A tyrosine on a surface loop sits in the middle of this site, with more loop and stretches of helix and strand around it. The target is a PIN domain-containing protein from Bacteroidota, and the binder is a nanobody. All structures here are predicted, and every change in binding is a computational model's judgment of those structures, not a measurement.

Target sequence: MRYLLDTNILVFLLLNQEELSPRVRAIVKDYSNLLYTSSVCIVELLQLYRIRKVEQVYKTTDALLSALTKELYVEVLPFGKRQINTLMKLSIAPGHNDPFDHAVISHAIADRLTLISSDRKFEQYQSQRLSFVFNKR

Starting nanobody: QLQLQESGPGLVKPSETLSLTCTVSGGSISSGLRAWGWIRQPPGKGLEWIGHIVGADSTSYEPSLENRVTISVDTSKNQFSLKLSSVTAADTAVYYCARFLRLKSVQHRGQGTLVTVSS

Computed backbone of the complex, before any changes:
């Protein structure tokens, strides 16, 4: 199976693995599952690092990114024109105003990836072809 | 069914290189994306992850051992190996080869082999 991980799931994988539910942990442990994240999630992760919202276990952003890509085998996918076209067509759920969330949802739909997140608001997009796995914290 | 068997010397002199081989049977180490590597248990202590290799070329090592450890794969023999250089008495442990899931979780483990570092 092919999965797209949102920013909070990346933080859990890198720093707080106890925050992964048993279901999500089983998915991410299995090397037969291909793990991806959006380049927009990397932008957000780097911001969290710079403002010290994540644990400072990694001395540099290079070390942080290397742990994600080389140790955990999470591939970064570019958010580009194809994903933007999907975002243009996305119907925004009432009360869901985060533009980064909309980008990540659109990336998962466009690339036919199953999105993993702790945000229940993403359930509202399943009627628009979002495949979604909820990480119950 | 998959089996892993450690082999190598049980006694290594200080400052020398510890060298172990794991022979895999009942499955191929080159089949699919798999993580293969080593853990150890020093006397009276818990299990310590040493490192692993994914896809026969992507290695990750415990940071405190990084400068002394090499893990490699020989696909023609269906084997992978551990070399730990400049050993001291602190490297005395039971060494296990293993197949890993992500997150350093052990999926399959060998029976273990005791390696003693002593003059």
């Amino acid at each position: 199976m092919r999965y797209l991980l949102d920013t909070n799931i990346l933080v859990f994988l890198l720093l707080n693995q106890e925050e992964l539910s048993p279901r999500v942990r089983a998915i991410v442990k299995d090397y037969s599952n291909l793990l991806y994240t959006s380049s927009v999630c990397i932008v957000e992760l780097l911001q969290l690092y710079r403002i010290r919202k994540v644990e400072q276990v990694y001395k540099t952003t290079d070390a942080l990114l290397s742990a994600l890509t080389k140790e955990l085998y999470v591939e970064v996918l570019p958010f580009g024109k194809r994903q933007i076209n999907t975002l243009m067509k996305l119907s925004i759920a009432p009360g869901h105003n985060d533009p980064f969330d909309h980008a990540v949802i659109s990336h998962a739909i466009a690339d036919r990836l199953t999105l993993i997140s702790s945000d229940r608001k993403f359930e509202q997009y399943q009627s628009q072809r979002l495949s979604f796995v909820f990480n119950k914290r | 069914q998959l089996q892993l068997q450690e082999s190598g010397p049980g006694l290594v002199k200080p400052s020398e290189t510890l060298s172990l081989t794991c022979t895999v049977s009942g499955g191929s180490i080159s089949s699919g994306l798999r993580a293969w590597g080593w853990i150890r248990q020093p006397p009276g202590k818990g299990l310590e992850w040493i490192g692993h290799i994914v896809g026969a070329d992507s290695t990750s090592y415990e940071p405190s051992l990084e400068n002394r450890v090499t893990i490699s794969v020989d696909t023609s023999k269906n084997q992978f190996s551990l070399k730990l250089s400049s050993v001291t008495a602190a490297d005395t442990a039971v060494y296990y080869c293993a197949r890993f899931l992500r997150l350093k979780s052990v999926q399959h483990r060998g029976q273990g082999t005791l390696v003693t570092v002593s003059s």

Numbering runs sequentially along each chain, not by an antibody scheme. The tyrosine is target Tyr31, and at the start it meets all three binding loops of the nanobody: Leu33 and Ala35 in CDR1, Val54 in CDR2 and Arg102 in CDR3. CDR2 also reaches target Tyr73, while CDR3 gathers around target Lys29. Each design makes one edit to the running best nanobody and is compared with it.

The first design carries Ser60Asn in CDR2, and predicted binding is improved. The serine only grazes target Glu71, whereas the longer asparagine rests against this helix residue. That closer fit seems to outweigh a lost hydrogen bond between binder Ser58 and target Tyr73. Asn60 is carried forward.

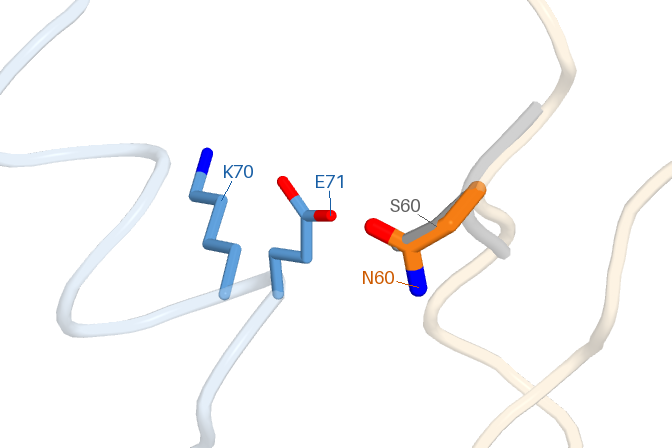
Ser60Asn beside target Lys70 and Glu71, with the old side chain in gray, the new one in orange and target residues in blue. These views use one predicted model apiece and draw its polar contacts as dashes; the description keeps to bonds found in a majority of the models.

Arg102Tyr, in CDR3, is expected to hurt badly. The arginine hydrogen-bonds to the backbone of target Val28, Asp30, Asn33, Leu72 and Tyr73, and lies against Val28, Lys29, Tyr31 and Leu35. Its own backbone also bonds to that of target Lys29. The tyrosine variant has no reliable pose, plausibly because a ring with one hydroxyl cannot replace arginine's fan of hydrogen-bond donors.

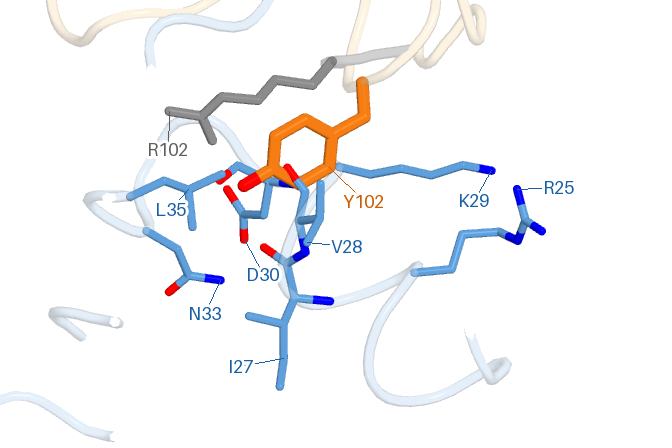
Arg102Tyr laid onto the earlier pose, near target Val28, Lys29, Asp30, Asn33 and Leu35.

With Phe100Val in CDR3, predicted binding is about unchanged. Either side chain only brushes target Tyr31. Elsewhere, binder His52 gains a hydrogen bond to that tyrosine, while binder Leu33 loses contact with target Tyr31 and Tyr73, and binder Ser58 loses a bond to the backbone of target Lys70. The edit is not kept.

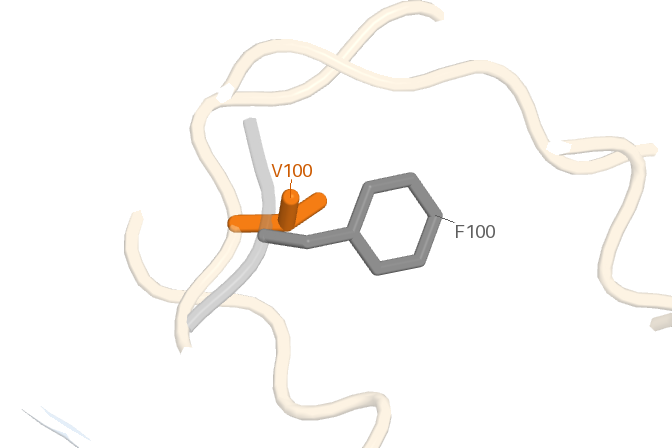
Phe100Val, with no target residue close enough to draw.

Arg102Thr sharply reduces predicted binding. The variant cannot be placed on the target with confidence. Threonine can form hydrogen bonds, but it is probably much too short to reach the target backbone groups that arginine ties together.

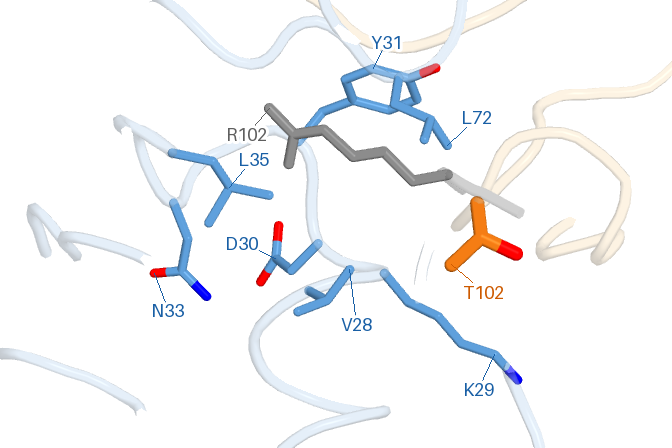
Arg102Thr laid onto the earlier pose, near target Val28, Asp30, Tyr31, Asn33 and Leu72.

Arg102Lys is also expected to hurt greatly, and again no dependable pose emerges. Lysine keeps the positive charge and most of the length, so those alone appear insufficient. Its compact amine lacks the broad, flat shape that lets arginine's guanidinium group reach several backbone carbonyls at once.

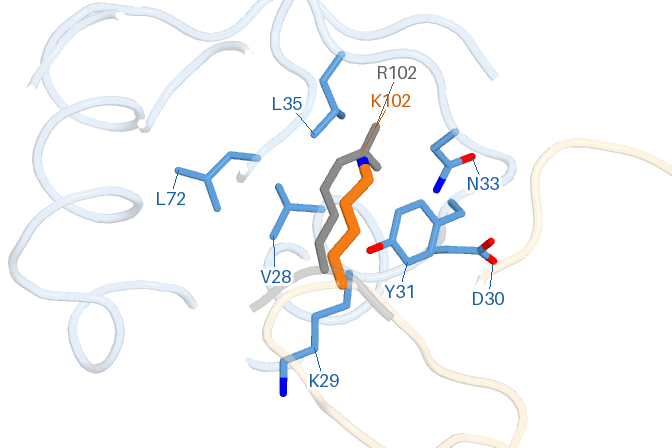
Arg102Lys among target Val28, Lys29, Asp30, Tyr31, Asn33 and Leu72.

Leu33Ala, in CDR1, leaves predicted binding much as it was. Leucine touches target Tyr31 and Tyr73, while alanine touches target Ser32 instead. Binder Ser58 shifts its hydrogen bond from target Lys70 to Tyr73 and settles against that ring, and binder Arg102 loses its bond to the Tyr73 backbone. The gains and losses may roughly cancel, and the running best keeps leucine.

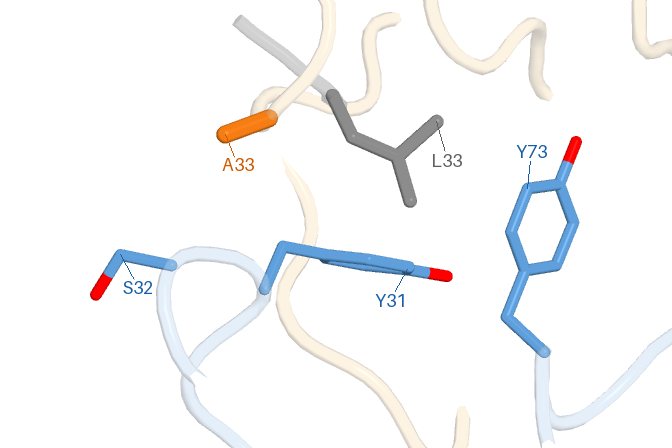
Leu33Ala beside target Tyr31, Ser32 and Tyr73.

Predicted binding is greatly reduced by Arg102Phe. The pose is too uncertain to read new contacts from. Phenylalanine offers bulk but no side-chain donors, which fits the inference that this position depends on arginine's bonds to the target backbone.

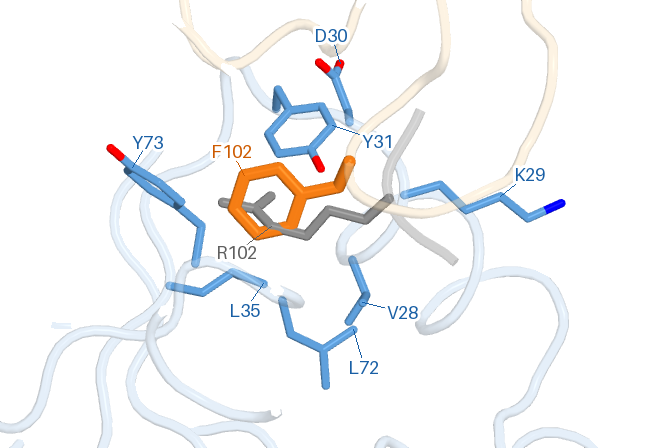
Arg102Phe laid onto the earlier pose, near target Val28, Tyr31, Leu35, Leu72 and Tyr73.

Leu103Trp, in CDR3, is expected to help. Leucine reaches only target Gln17 and Lys29. Tryptophan keeps both, spreads across target Leu13, Leu20, Arg25 and Val28, and hydrogen-bonds to the Leu13 backbone. Its broad indole ring, with an NH donor on one edge, seems well matched to this partly hydrophobic patch between helices.

Elsewhere, binder Leu33 gains contact with target Leu34, and target Tyr73 gains a hydrogen bond from binder Asp57 and contact with binder Ser58. In exchange, binder Arg102 no longer presses on target Val28, and binder Ser105 loses its bond to target Lys29. Trp103 joins Asn60 in the running best.

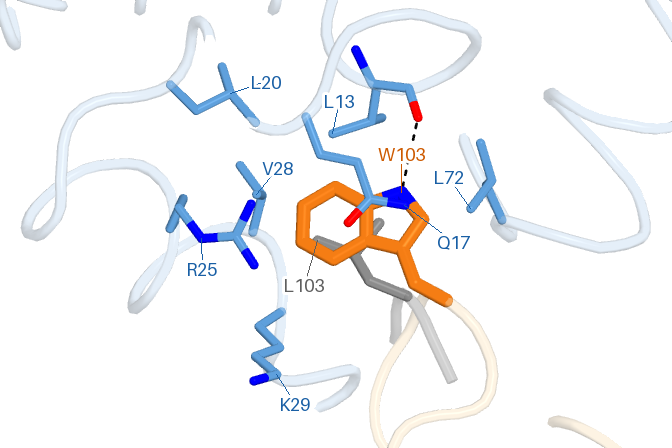
Leu103Trp among target Leu13, Gln17, Leu20, Arg25, Val28 and Lys29.

With Lys104Thr, next along CDR3, predicted binding is strongly reduced. The lysine has no lasting contact with the target, yet the variant yields no trustworthy pose. The contacts do not explain this result.

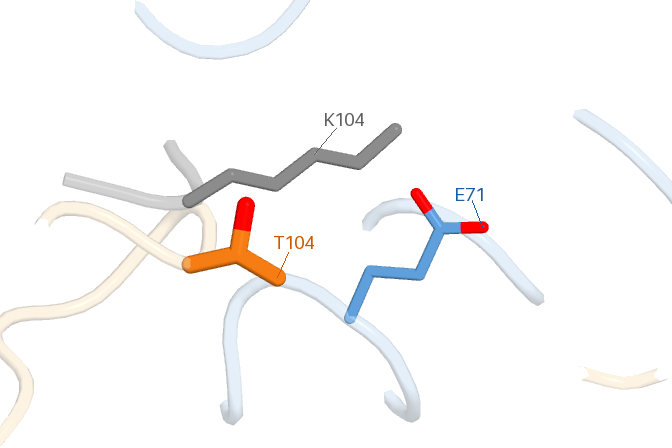
Lys104Thr near target Glu71.

Leu33Tyr is expected to hurt considerably. The binder's leucine now lies against target Tyr31, Leu34 and Tyr73. Tyrosine keeps the first two and adds a backbone-to-backbone bond with target Ser32, while binder Trp103 gains contact with target Leu72. However, CDR2 loses the hydrogen bonds from Asp57 to target Tyr73 and from Ser58 to target Lys70, suggesting that the larger ring unsettles the neighboring loop.

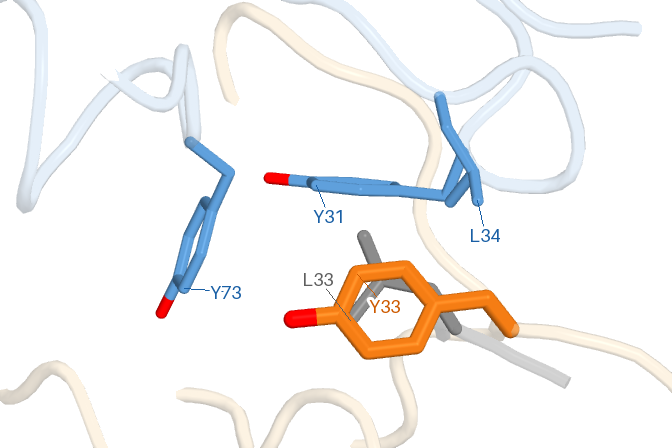
Leu33Tyr beside target Tyr31, Leu34 and Tyr73.

Ala35Leu, in CDR1, brings a large reduction in predicted binding. Alanine's methyl group sits directly against target Tyr31, and with leucine the complex cannot be modelled confidently. There is probably no room for the extra carbons.

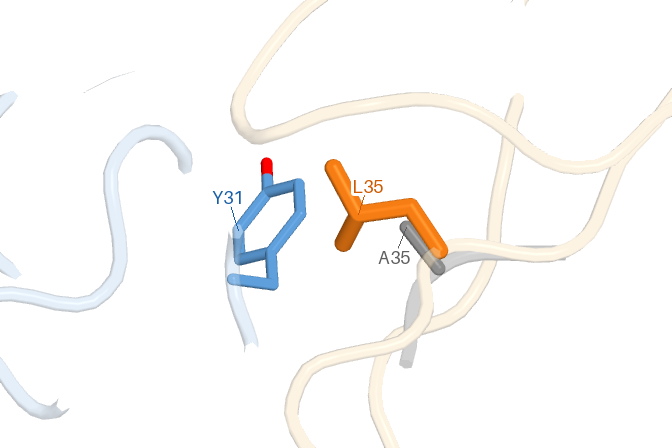
Ala35Leu laid onto the earlier pose, beside target Tyr31.

With Leu101Tyr in CDR3, predicted binding is improved. Leucine contacts target Lys29, and tyrosine extends that contact to target Asp30, although binder Arg102 loses its bond to the backbone of target Tyr73. A ring with a polar tip may suit these charged residues better than a purely hydrocarbon side chain. Tyr101 is carried forward with Asn60 and Trp103.

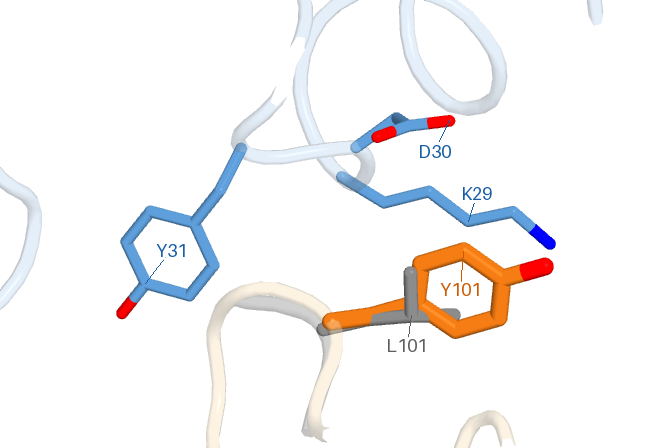
Leu101Tyr beside target Lys29, Asp30 and Tyr31.

Ile29Val, in CDR1, leaves predicted binding essentially unchanged. Neither side chain is in steady contact with the target, so trimming one carbon plausibly matters little. The running best retains isoleucine.

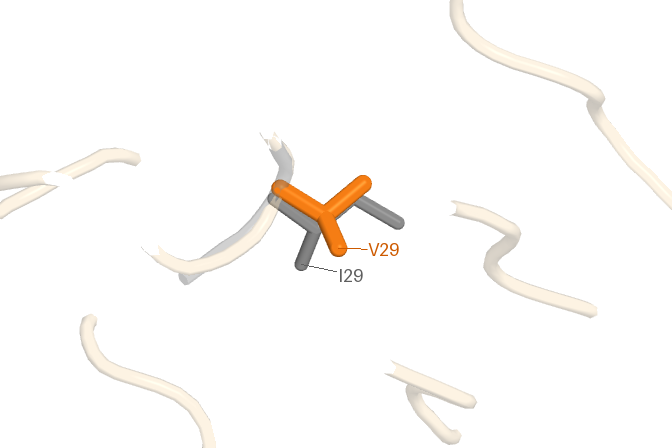
Ile29Val, with no target residue near enough to show.

Asn60His is expected to hurt substantially. Histidine still meets target Glu71, and binder Trp103 picks up target Leu72, but target Tyr73 loses both its bond to binder Asp57 and its contact with binder Ser58. The bulkier, stiffer ring may keep its own contact at the expense of the rest of CDR2.

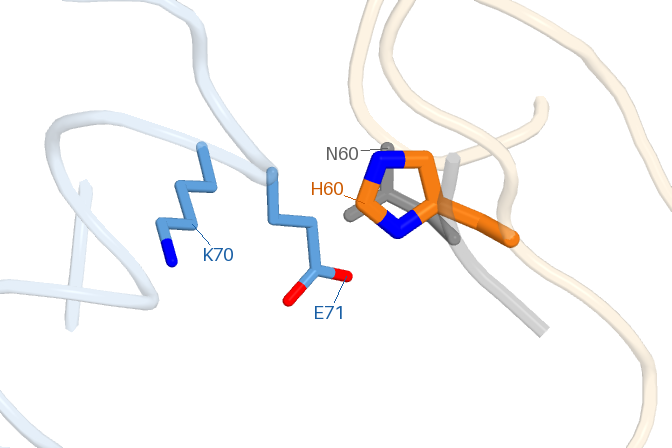
Asn60His beside target Lys70 and Glu71.

Leu33Phe reduces predicted binding, though less severely than tyrosine does. Like leucine, phenylalanine touches target Tyr31, Leu34 and Tyr73. Binder Ser58 and Asn60 gain hydrogen bonds to target Tyr73, and binder Trp103 reaches target Leu72. But the bonds from binder Asp57 to target Tyr73 and from binder Ser58 to target Lys70 disappear, and Asn60 leaves target Glu71. The cost seems to lie in this rearrangement of CDR2.

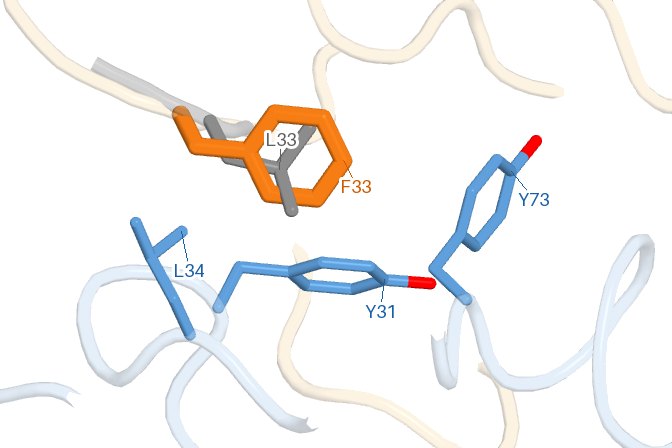
Leu33Phe beside target Tyr31, Leu34 and Tyr73.

With Leu33Glu, predicted binding is heavily reduced. Glutamate keeps contact with target Leu34 but loses target Tyr31 and Tyr73. Alanine gives up those rings at no clear cost in an earlier design, so the likelier problem is a charge placed in largely hydrophobic surroundings.

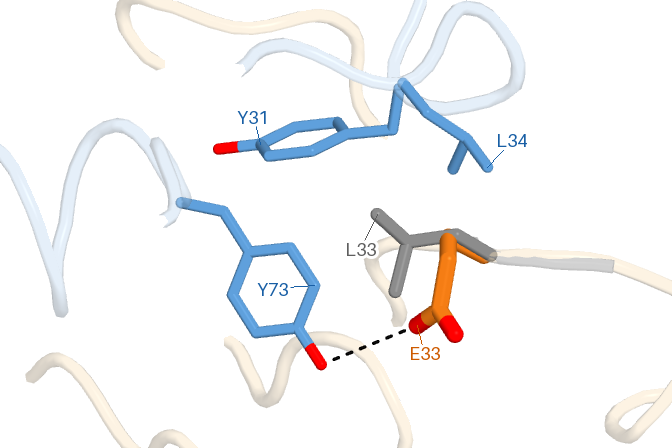
Leu33Glu near target Tyr31, Leu34 and Tyr73.

Leu33Trp is expected to hurt a great deal. Tryptophan retains target Tyr31 and Tyr73 but loses Leu34. Binder Ser58 and Asn60 form new bonds to target Tyr73, while binder Asp57 releases it and Ser58 releases target Lys70. Every aromatic tried here breaks those same two bonds, which points to crowding.

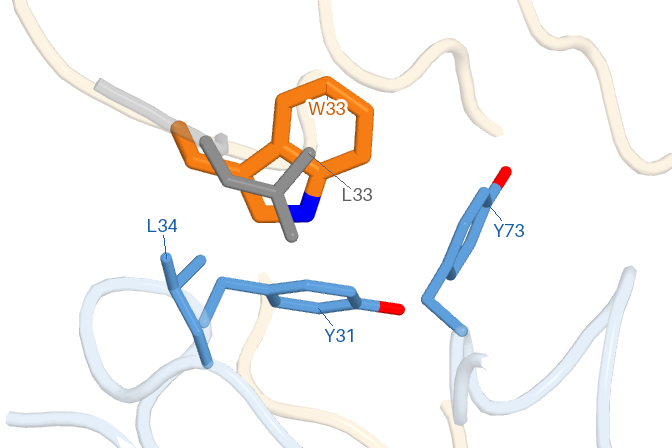
Leu33Trp alongside target Tyr31, Leu34 and Tyr73.

Ala35Phe reduces predicted binding steeply. As with leucine, replacing the small methyl group that rests on target Tyr31 leaves no credible pose, which supports the idea that space here is tight.

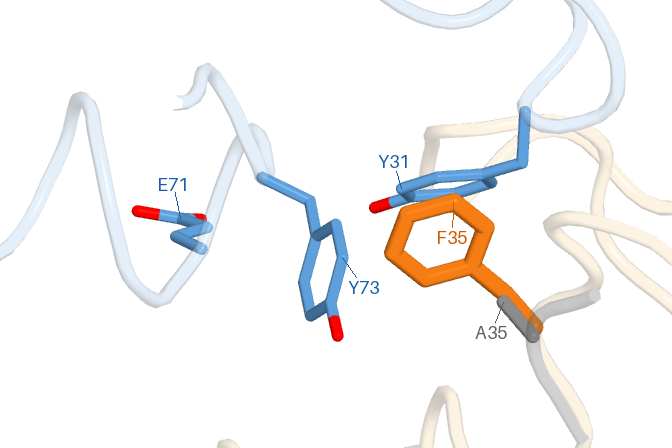
Ala35Phe laid onto the earlier pose, near target Tyr31, Glu71 and Tyr73.

The best design overall is Ser60Asn + Leu101Tyr + Leu103Trp. Its predicted binding is greatly improved over the start, and its interface is modelled with confidence.

Final nanobody: QLQLQESGPGLVKPSETLSLTCTVSGGSISSGLRAWGWIRQPPGKGLEWIGHIVGADSTNYEPSLENRVTISVDTSKNQFSLKLSSVTAADTAVYYCARFYRWKSVQHRGQGTLVTVSS

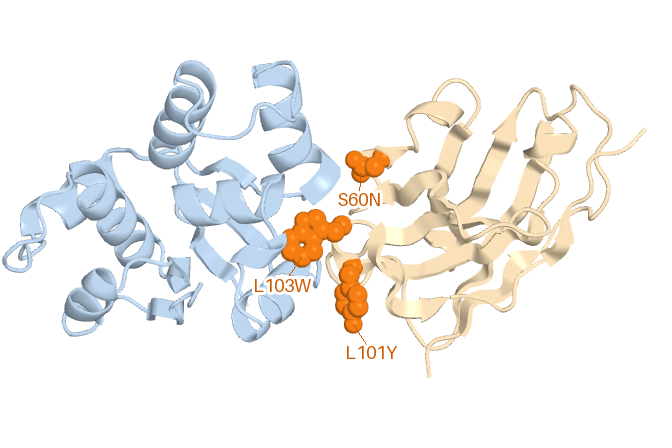
The whole final complex, with the target in pale blue, the binder in pale orange and the side chains that differ from the start as orange spheres.

Against this target, the predictions favor a CDR3 built around Arg102, which bonds to the backbone of target Val28, Asp30, Asn33 and Leu72. Even lysine does not stand in for it. They favor aromatics on either side: Tyr101 against target Lys29 and Asp30, and Trp103 across the patch around target Leu13, Leu20 and Val28. Binder Lys104 is preferred to threonine, although its role is unexplained.

Around target Tyr31 and Tyr73, the predictions favor more modest side chains. The binder does best with a small alanine at 35, a nonpolar, nonaromatic residue such as leucine at 33, and asparagine at 60 to meet target Glu71. The edits to avoid are bulk at 35, aromatics or a negative charge at 33, and histidine at 60. In this region, a new contact is worth weighing against the bonds from binder Asp57 to target Tyr73 and from binder Ser58 to target Lys70, whose joint loss repeatedly accompanies weaker predicted binding.